# Nanobody substitutions against a bacterial SmpA/OmlA domain lipoprotein

The target is a bacterial lipoprotein SmpA/OmlA domain-containing protein.

Target sequence: MRRFAIAGALALLCACVTVGNKFDPAKADQLTPGTSTIADATRLLGPISAETNMPDGTKLLQWQYSRGTAVGTGSGAHMAILFDTQGRMVRIAHRSTTKVH

Starting nanobody, numbered sequentially along the chain: EVQLVESGGGTVQPGGSLRLSCEVSGTTLPILSMGWDRQAPGKQRELVATITDGGSIKYADSVKGRFAISRDKDKNTVYLEMNNLKPEDTAVYYCDVETYDRVLPYTIRSWGQGTQVTVSS

All structures here are computed, as is every verdict on whether a change strengthens, weakens or maintains binding; nothing is measured.

Step 1. P105V+I108T alters the binder's CDR3 loop, where P105 rests against target P55 and I108 only grazes target E51 and T52. The pair is expected to enhance affinity, and this variant becomes the parent, the design on which the next substitutions are made. V105 still meets P55, while T108 both packs against T52 and hydrogen-bonds to it. Binder Y94 loses its contact with target P47. Threonine keeps isoleucine's branched shape and adds a hydroxyl, which plausibly suits a polar partner, although neither substitution is tested alone.

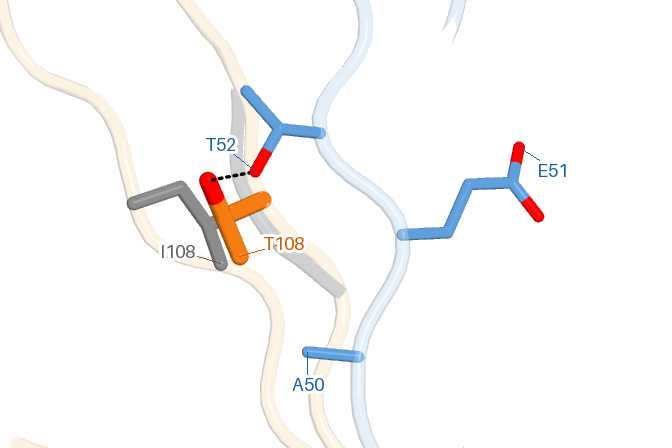
I108T beside target A50, E51 and T52, with the old side chain in gray, the new one in orange and target residues in blue. The close-ups each come from a single predicted structure, whose polar contacts are dashed; the discussion ignores those that don't recur across predictions.

Step 2. In the parent, T108 engages target T52, and R109 makes a backbone-to-backbone hydrogen bond with target E51. Replacing both, in T108N+R109W, is expected to reduce affinity greatly. The variant has no reliable modelled position on the target. Losing threonine's fit or exchanging a flexible cation for a bulky ring could each be responsible.

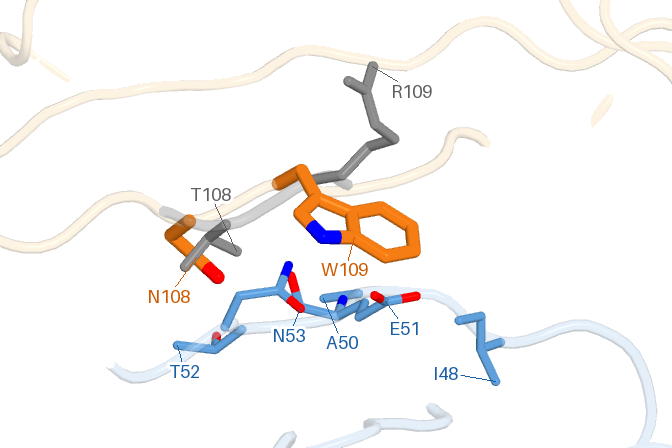
T108N+R109W overlaid on the parent's pose, near target A50, E51, T52 and N53.

Step 3. R109S+S110G shortens two binder residues: R109, which pairs with the backbone of target E51, and S110, which skims target S49 and A50. A large loss of affinity is expected, and no dependable complex emerges. The pair removes a positive charge and adds glycine's flexibility, either of which might unsettle a segment that lies along a target strand.

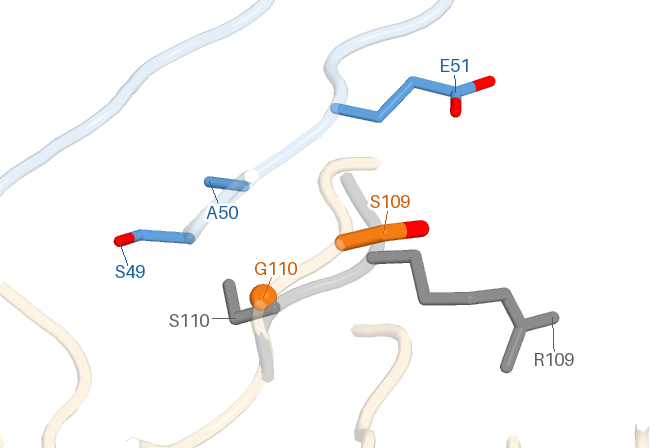
R109S+S110G overlaid on the parent's pose, near target S49, A50 and E51.

Step 4. R109I changes only the binder residue whose backbone bonds to target E51. This is expected to reduce affinity sharply, and the binding arrangement becomes uncertain. Isoleucine generally favors strands and can offer the same backbone bond, so the arginine side chain seems to matter. Attraction to the acidic E51 is one possibility, though no salt bridge is seen in the parent.

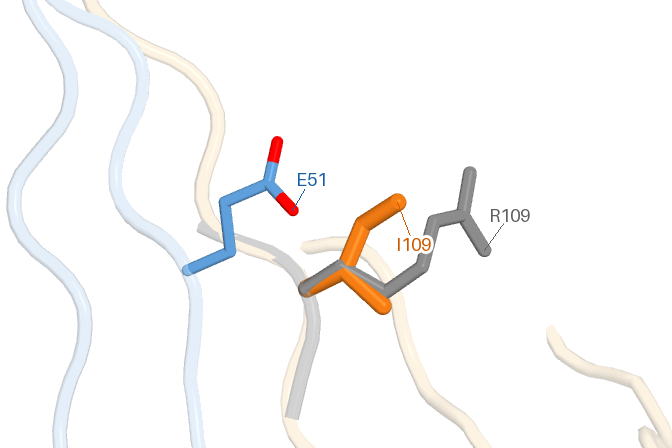
R109I overlaid on the parent's pose, next to target E51.

Step 5. S110L puts leucine in place of the binder serine that lightly brushes target S49 and A50. The substitution is expected to enhance affinity and joins the parent. L110 packs against target A50 and F4, suggesting that a nonpolar side chain finds surface that serine leaves unused. The binder's framework contacts also shift: Y94 gains a hydrogen bond to target N21, while Q113 loses its bonds to target G20 and N21.

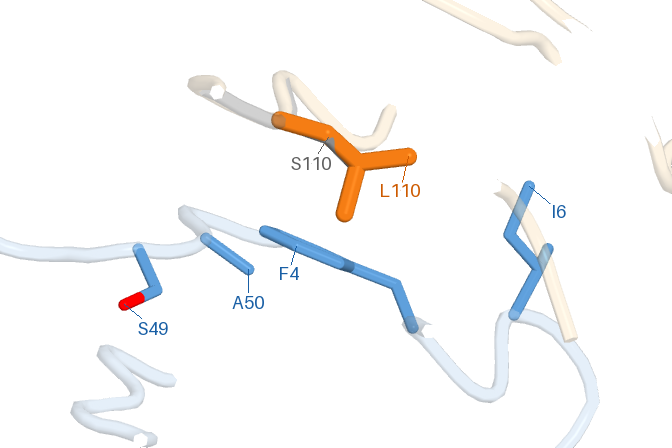
S110L with the earlier binder overlaid on the new pose, among target F4, I6, S49 and A50.

Step 6. Binder V105 lies against target P55, and L110 against target F4 and A50. V105N+L110V is expected to enhance affinity further, making this variant the parent. N105 keeps the P55 contact, but V110 gives up F4 and only grazes S49 and A50. The contacts do not explain the gain, though they show that reaching F4 is not essential. Valine's preference for an extended backbone may help, as may asparagine's ease in turns.

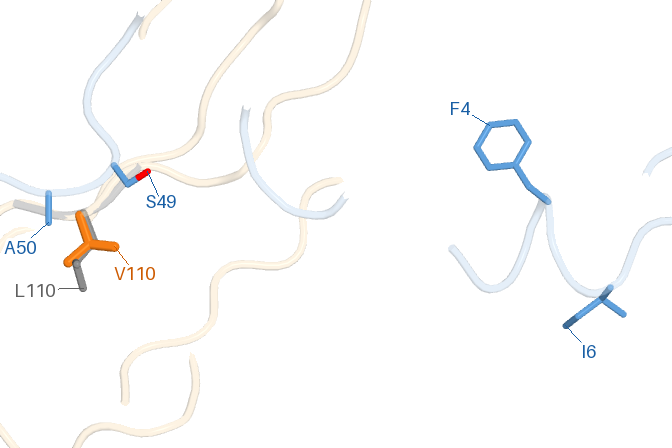
L110V beside target F4, I6, S49 and A50.

Step 7. T107R+T108L replaces two binder threonines, the first paired through its backbone with target N53 and the second hydrogen-bonded to target T52. The pair is expected to reduce affinity severely, and the model cannot place the binder with confidence. Leucine has no polar side-chain group to offer T52, and arginine brings length and charge to position 107; their effects cannot be separated.

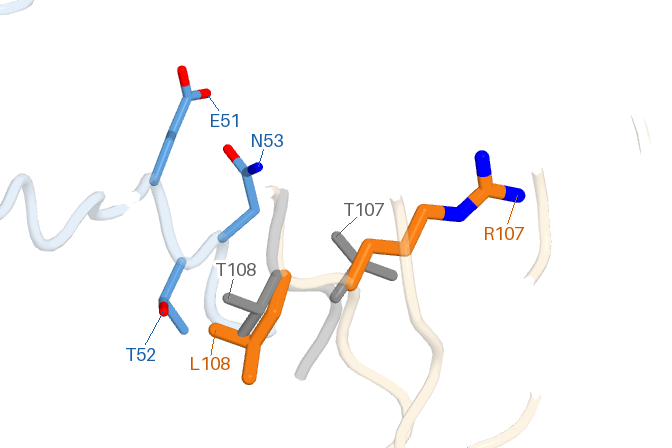
T107R+T108L overlaid on the parent's pose, near target E51, T52 and N53.

Step 8. V110E introduces an acid where the binder's valine makes glancing contact with target S49 and A50. Affinity is expected to fall steeply. The binder adopts a different pose, in which E110 has no consistent partner on the target. A carboxylate is probably costly in the original arrangement, close to nonpolar A50 and acidic E51. Even a position with little contact can restrict the choice of side chain.

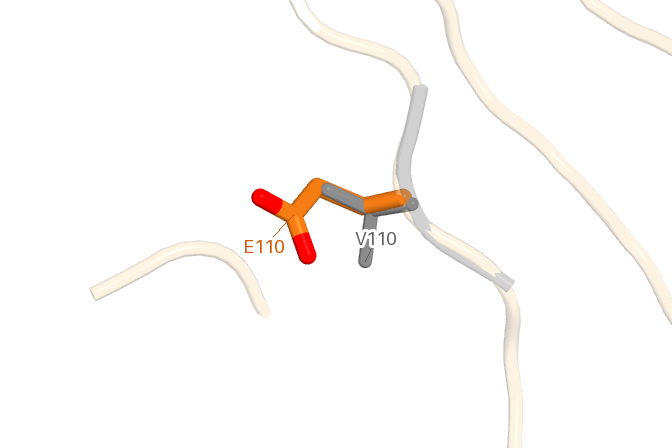
Close-up of V110E with the earlier binder overlaid on the new pose, with no target residue near enough to be drawn.

Step 9. R109W, now on its own, replaces the binder arginine that shares a backbone bond with target E51. It is expected to reduce affinity greatly, leaving no well-defined complex. Tryptophan could therefore account for the loss in step 2, although the parent has since changed. As with isoleucine, the missing charge is a possible cause.

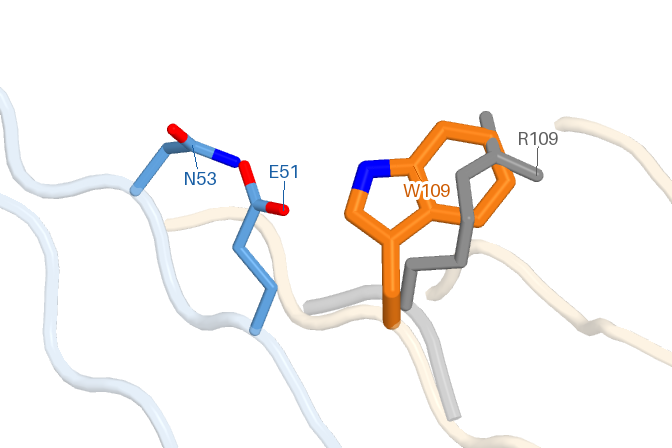
R109W overlaid on the parent's pose, near target E51 and N53.

Step 10. N105D+T107G acts on binder N105, which touches target P55, and T107, which bonds to the backbone of target N53. A large reduction in affinity is expected. D105 and G107 retain both interactions, but the intervening Y106 loses its contact with P55. Glycine may loosen the strand, or the added negative charge may be unfavorable; the contacts alone say little about so large a drop.

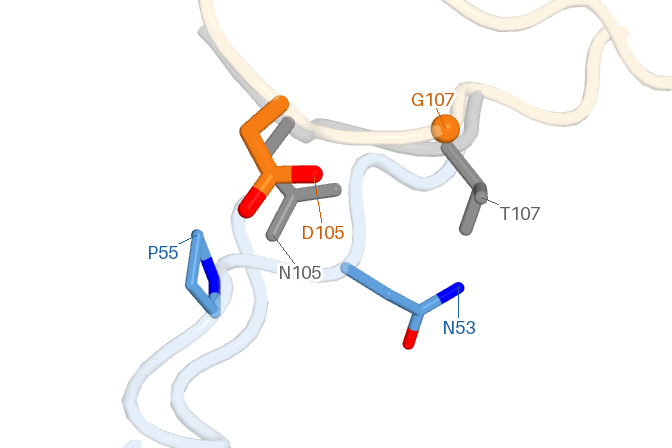
N105D+T107G beside target N53 and P55.

Step 11. T108D exchanges the binder threonine that hydrogen-bonds to target T52 for aspartate. This substitution is expected to reduce affinity drastically, and no trustworthy pose is obtained. Polarity alone is evidently insufficient. Aspartate's charged side chain cannot donate a hydrogen bond and lacks threonine's strand-favoring branch, and it might also be repelled by target E51.

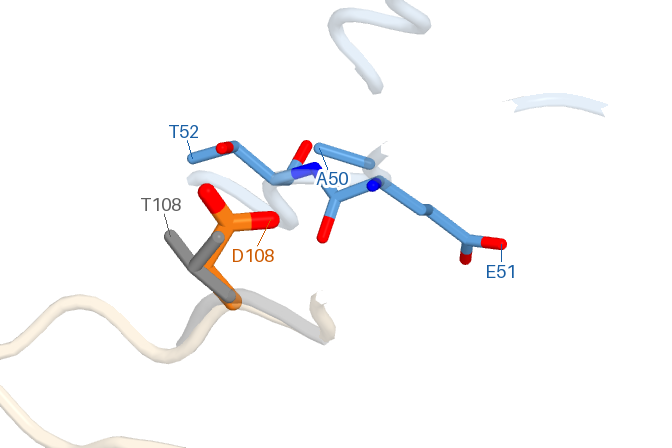
T108D overlaid on the parent's pose, near target A50, E51 and T52.

Step 12. Binder N105 contacts target P55, while Y106 spreads across target T52, M54 and P55. With N105F+Y106L, the expectation is reduced affinity. L106 reaches the same partners as tyrosine, but F105 makes only marginal contact with P55. The large ring may fit poorly at position 105, or leucine may cover its patch less well.

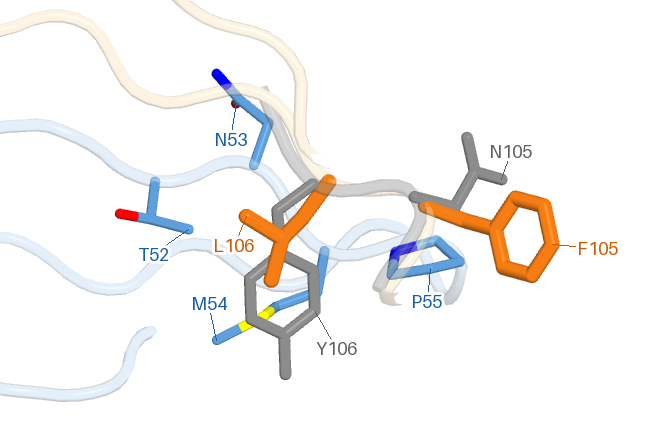
N105F+Y106L beside target T52, N53, M54 and P55.

Step 13. L104I+Y106T changes binder L104, at the fringe of target P55, and Y106, which covers target T52, M54 and P55. The pair is expected to leave affinity essentially unchanged, and the parent is retained. I104 remains peripheral, while T106 keeps T52 and M54 but loses P55. An aromatic ring thus appears dispensable at position 106, at least alongside I104.

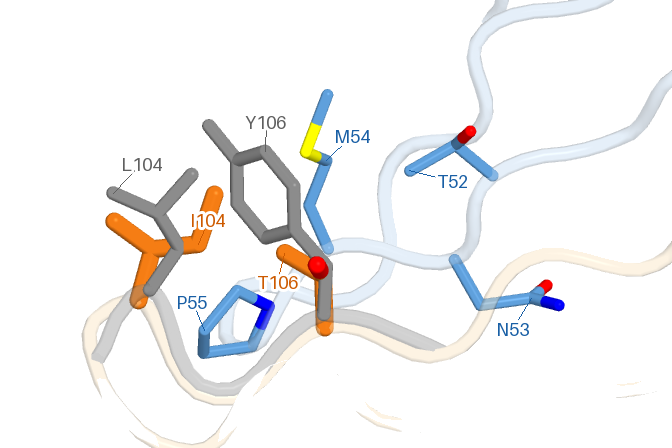
L104I+Y106T beside target T52, N53, M54 and P55.

Step 14. R109Y places tyrosine at the binder position paired with the backbone of target E51. It is expected to reduce affinity by a wide margin, and the binder has no convincing placement. A hydroxyl-bearing ring apparently cannot stand in for arginine's flexible, charged side chain.

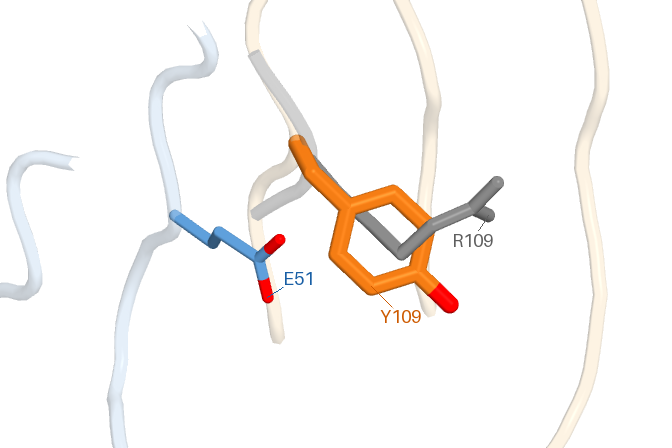
R109Y overlaid on the parent's pose, next to target E51.

Step 15. R109M gives the binder a similarly long but neutral side chain where arginine bonds to the backbone of target E51. Here the expected outcome is a large loss of affinity. M109 keeps the backbone bond, and binder T108 even gains packing against target T52, so the contacts do not account for the result. Since methionine approximates arginine's shape, the inference is that the positively charged guanidinium group matters, whether for approaching E51 or for supporting the binder's own loop.

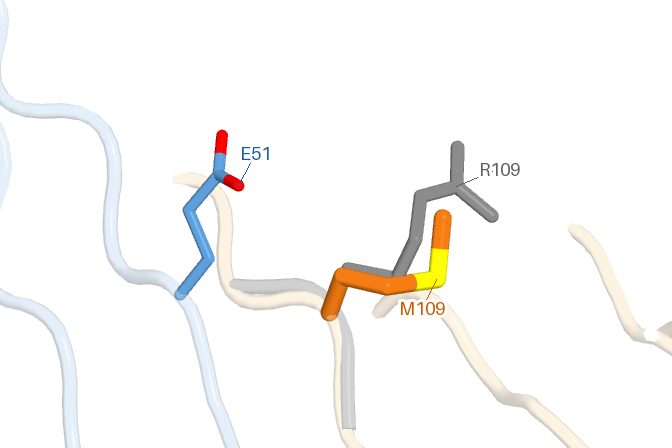
R109M next to target E51.

Step 16. T107Y+R109D replaces the binder residues that pair with the backbones of target N53 and E51, respectively. The combination is expected to reduce affinity heavily, and the modelled complex is unreliable. Reversing the charge opposite E51 is a likely cause, consistent with the other substitutions at 109, but the contribution of Y107 is unknown.

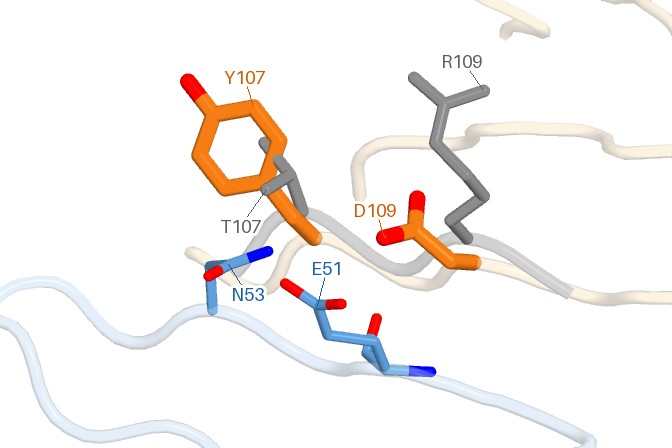
T107Y+R109D overlaid on the parent's pose, near target E51 and N53.

Step 17. In T107L+T108N, the binder threonines bonded to the backbone of target N53 and to target T52 become leucine and asparagine. This is expected to reduce affinity. Both hydrogen bonds survive, so the contacts offer no direct explanation. Neither replacement branches at the beta carbon as threonine does, and the segment may therefore hold its extended shape less readily.

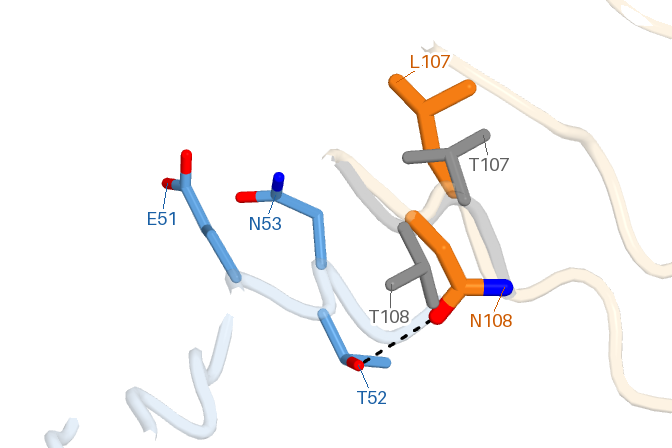
T107L+T108N beside target E51, T52 and N53.

The best design overall is the parent from step 6, which differs from the start by P105N+I108T+S110V. Its affinity is expected to be much higher than that of the starting nanobody, and its interface is predicted with moderate confidence.

Final sequence: EVQLVESGGGTVQPGGSLRLSCEVSGTTLPILSMGWDRQAPGKQRELVATITDGGSIKYADSVKGRFAISRDKDKNTVYLEMNNLKPEDTAVYYCDVETYDRVLNYTTRVWGQGTQVTVSS

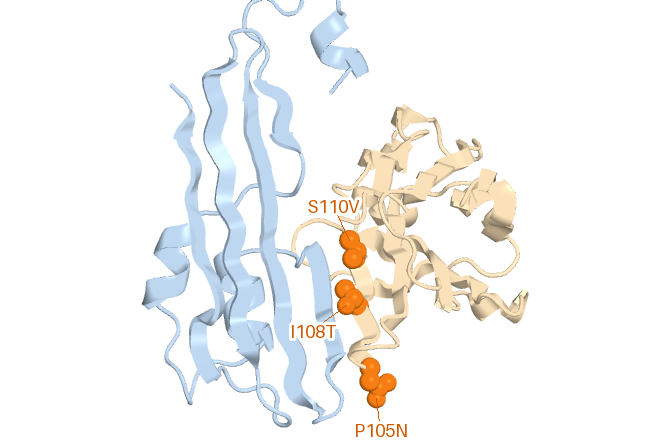
The whole final complex, with the target in pale blue, the binder in pale orange and the side chains that differ from the start as orange spheres.

The predictions favor a binder that runs a strand alongside target S49 to N53. Binder T107, R109 and W111 carry this pairing through backbone bonds to target N53, E51 and S49, respectively. In the framework, W111 also packs against target I48, A50 and E51, R45 bonds to the backbone of target I48, and Q113 rests on target G20; none of these binder residues is varied.

Among the binder's side chains, the clearest preference is for arginine at 109, where every replacement tried brings a large predicted loss. Threonine is favored at 108, where it hydrogen-bonds to target T52, and at 107, although that position is only changed in pairs. Position 110 suits a nonpolar residue such as valine or leucine. Position 106 covers target T52 and M54 with either tyrosine or, alongside I104, threonine, and a modestly sized residue such as asparagine at 105 meets target P55. The predictions argue against removing R109, against acids at 108 or 110 and, less certainly, against glycine within the paired strand.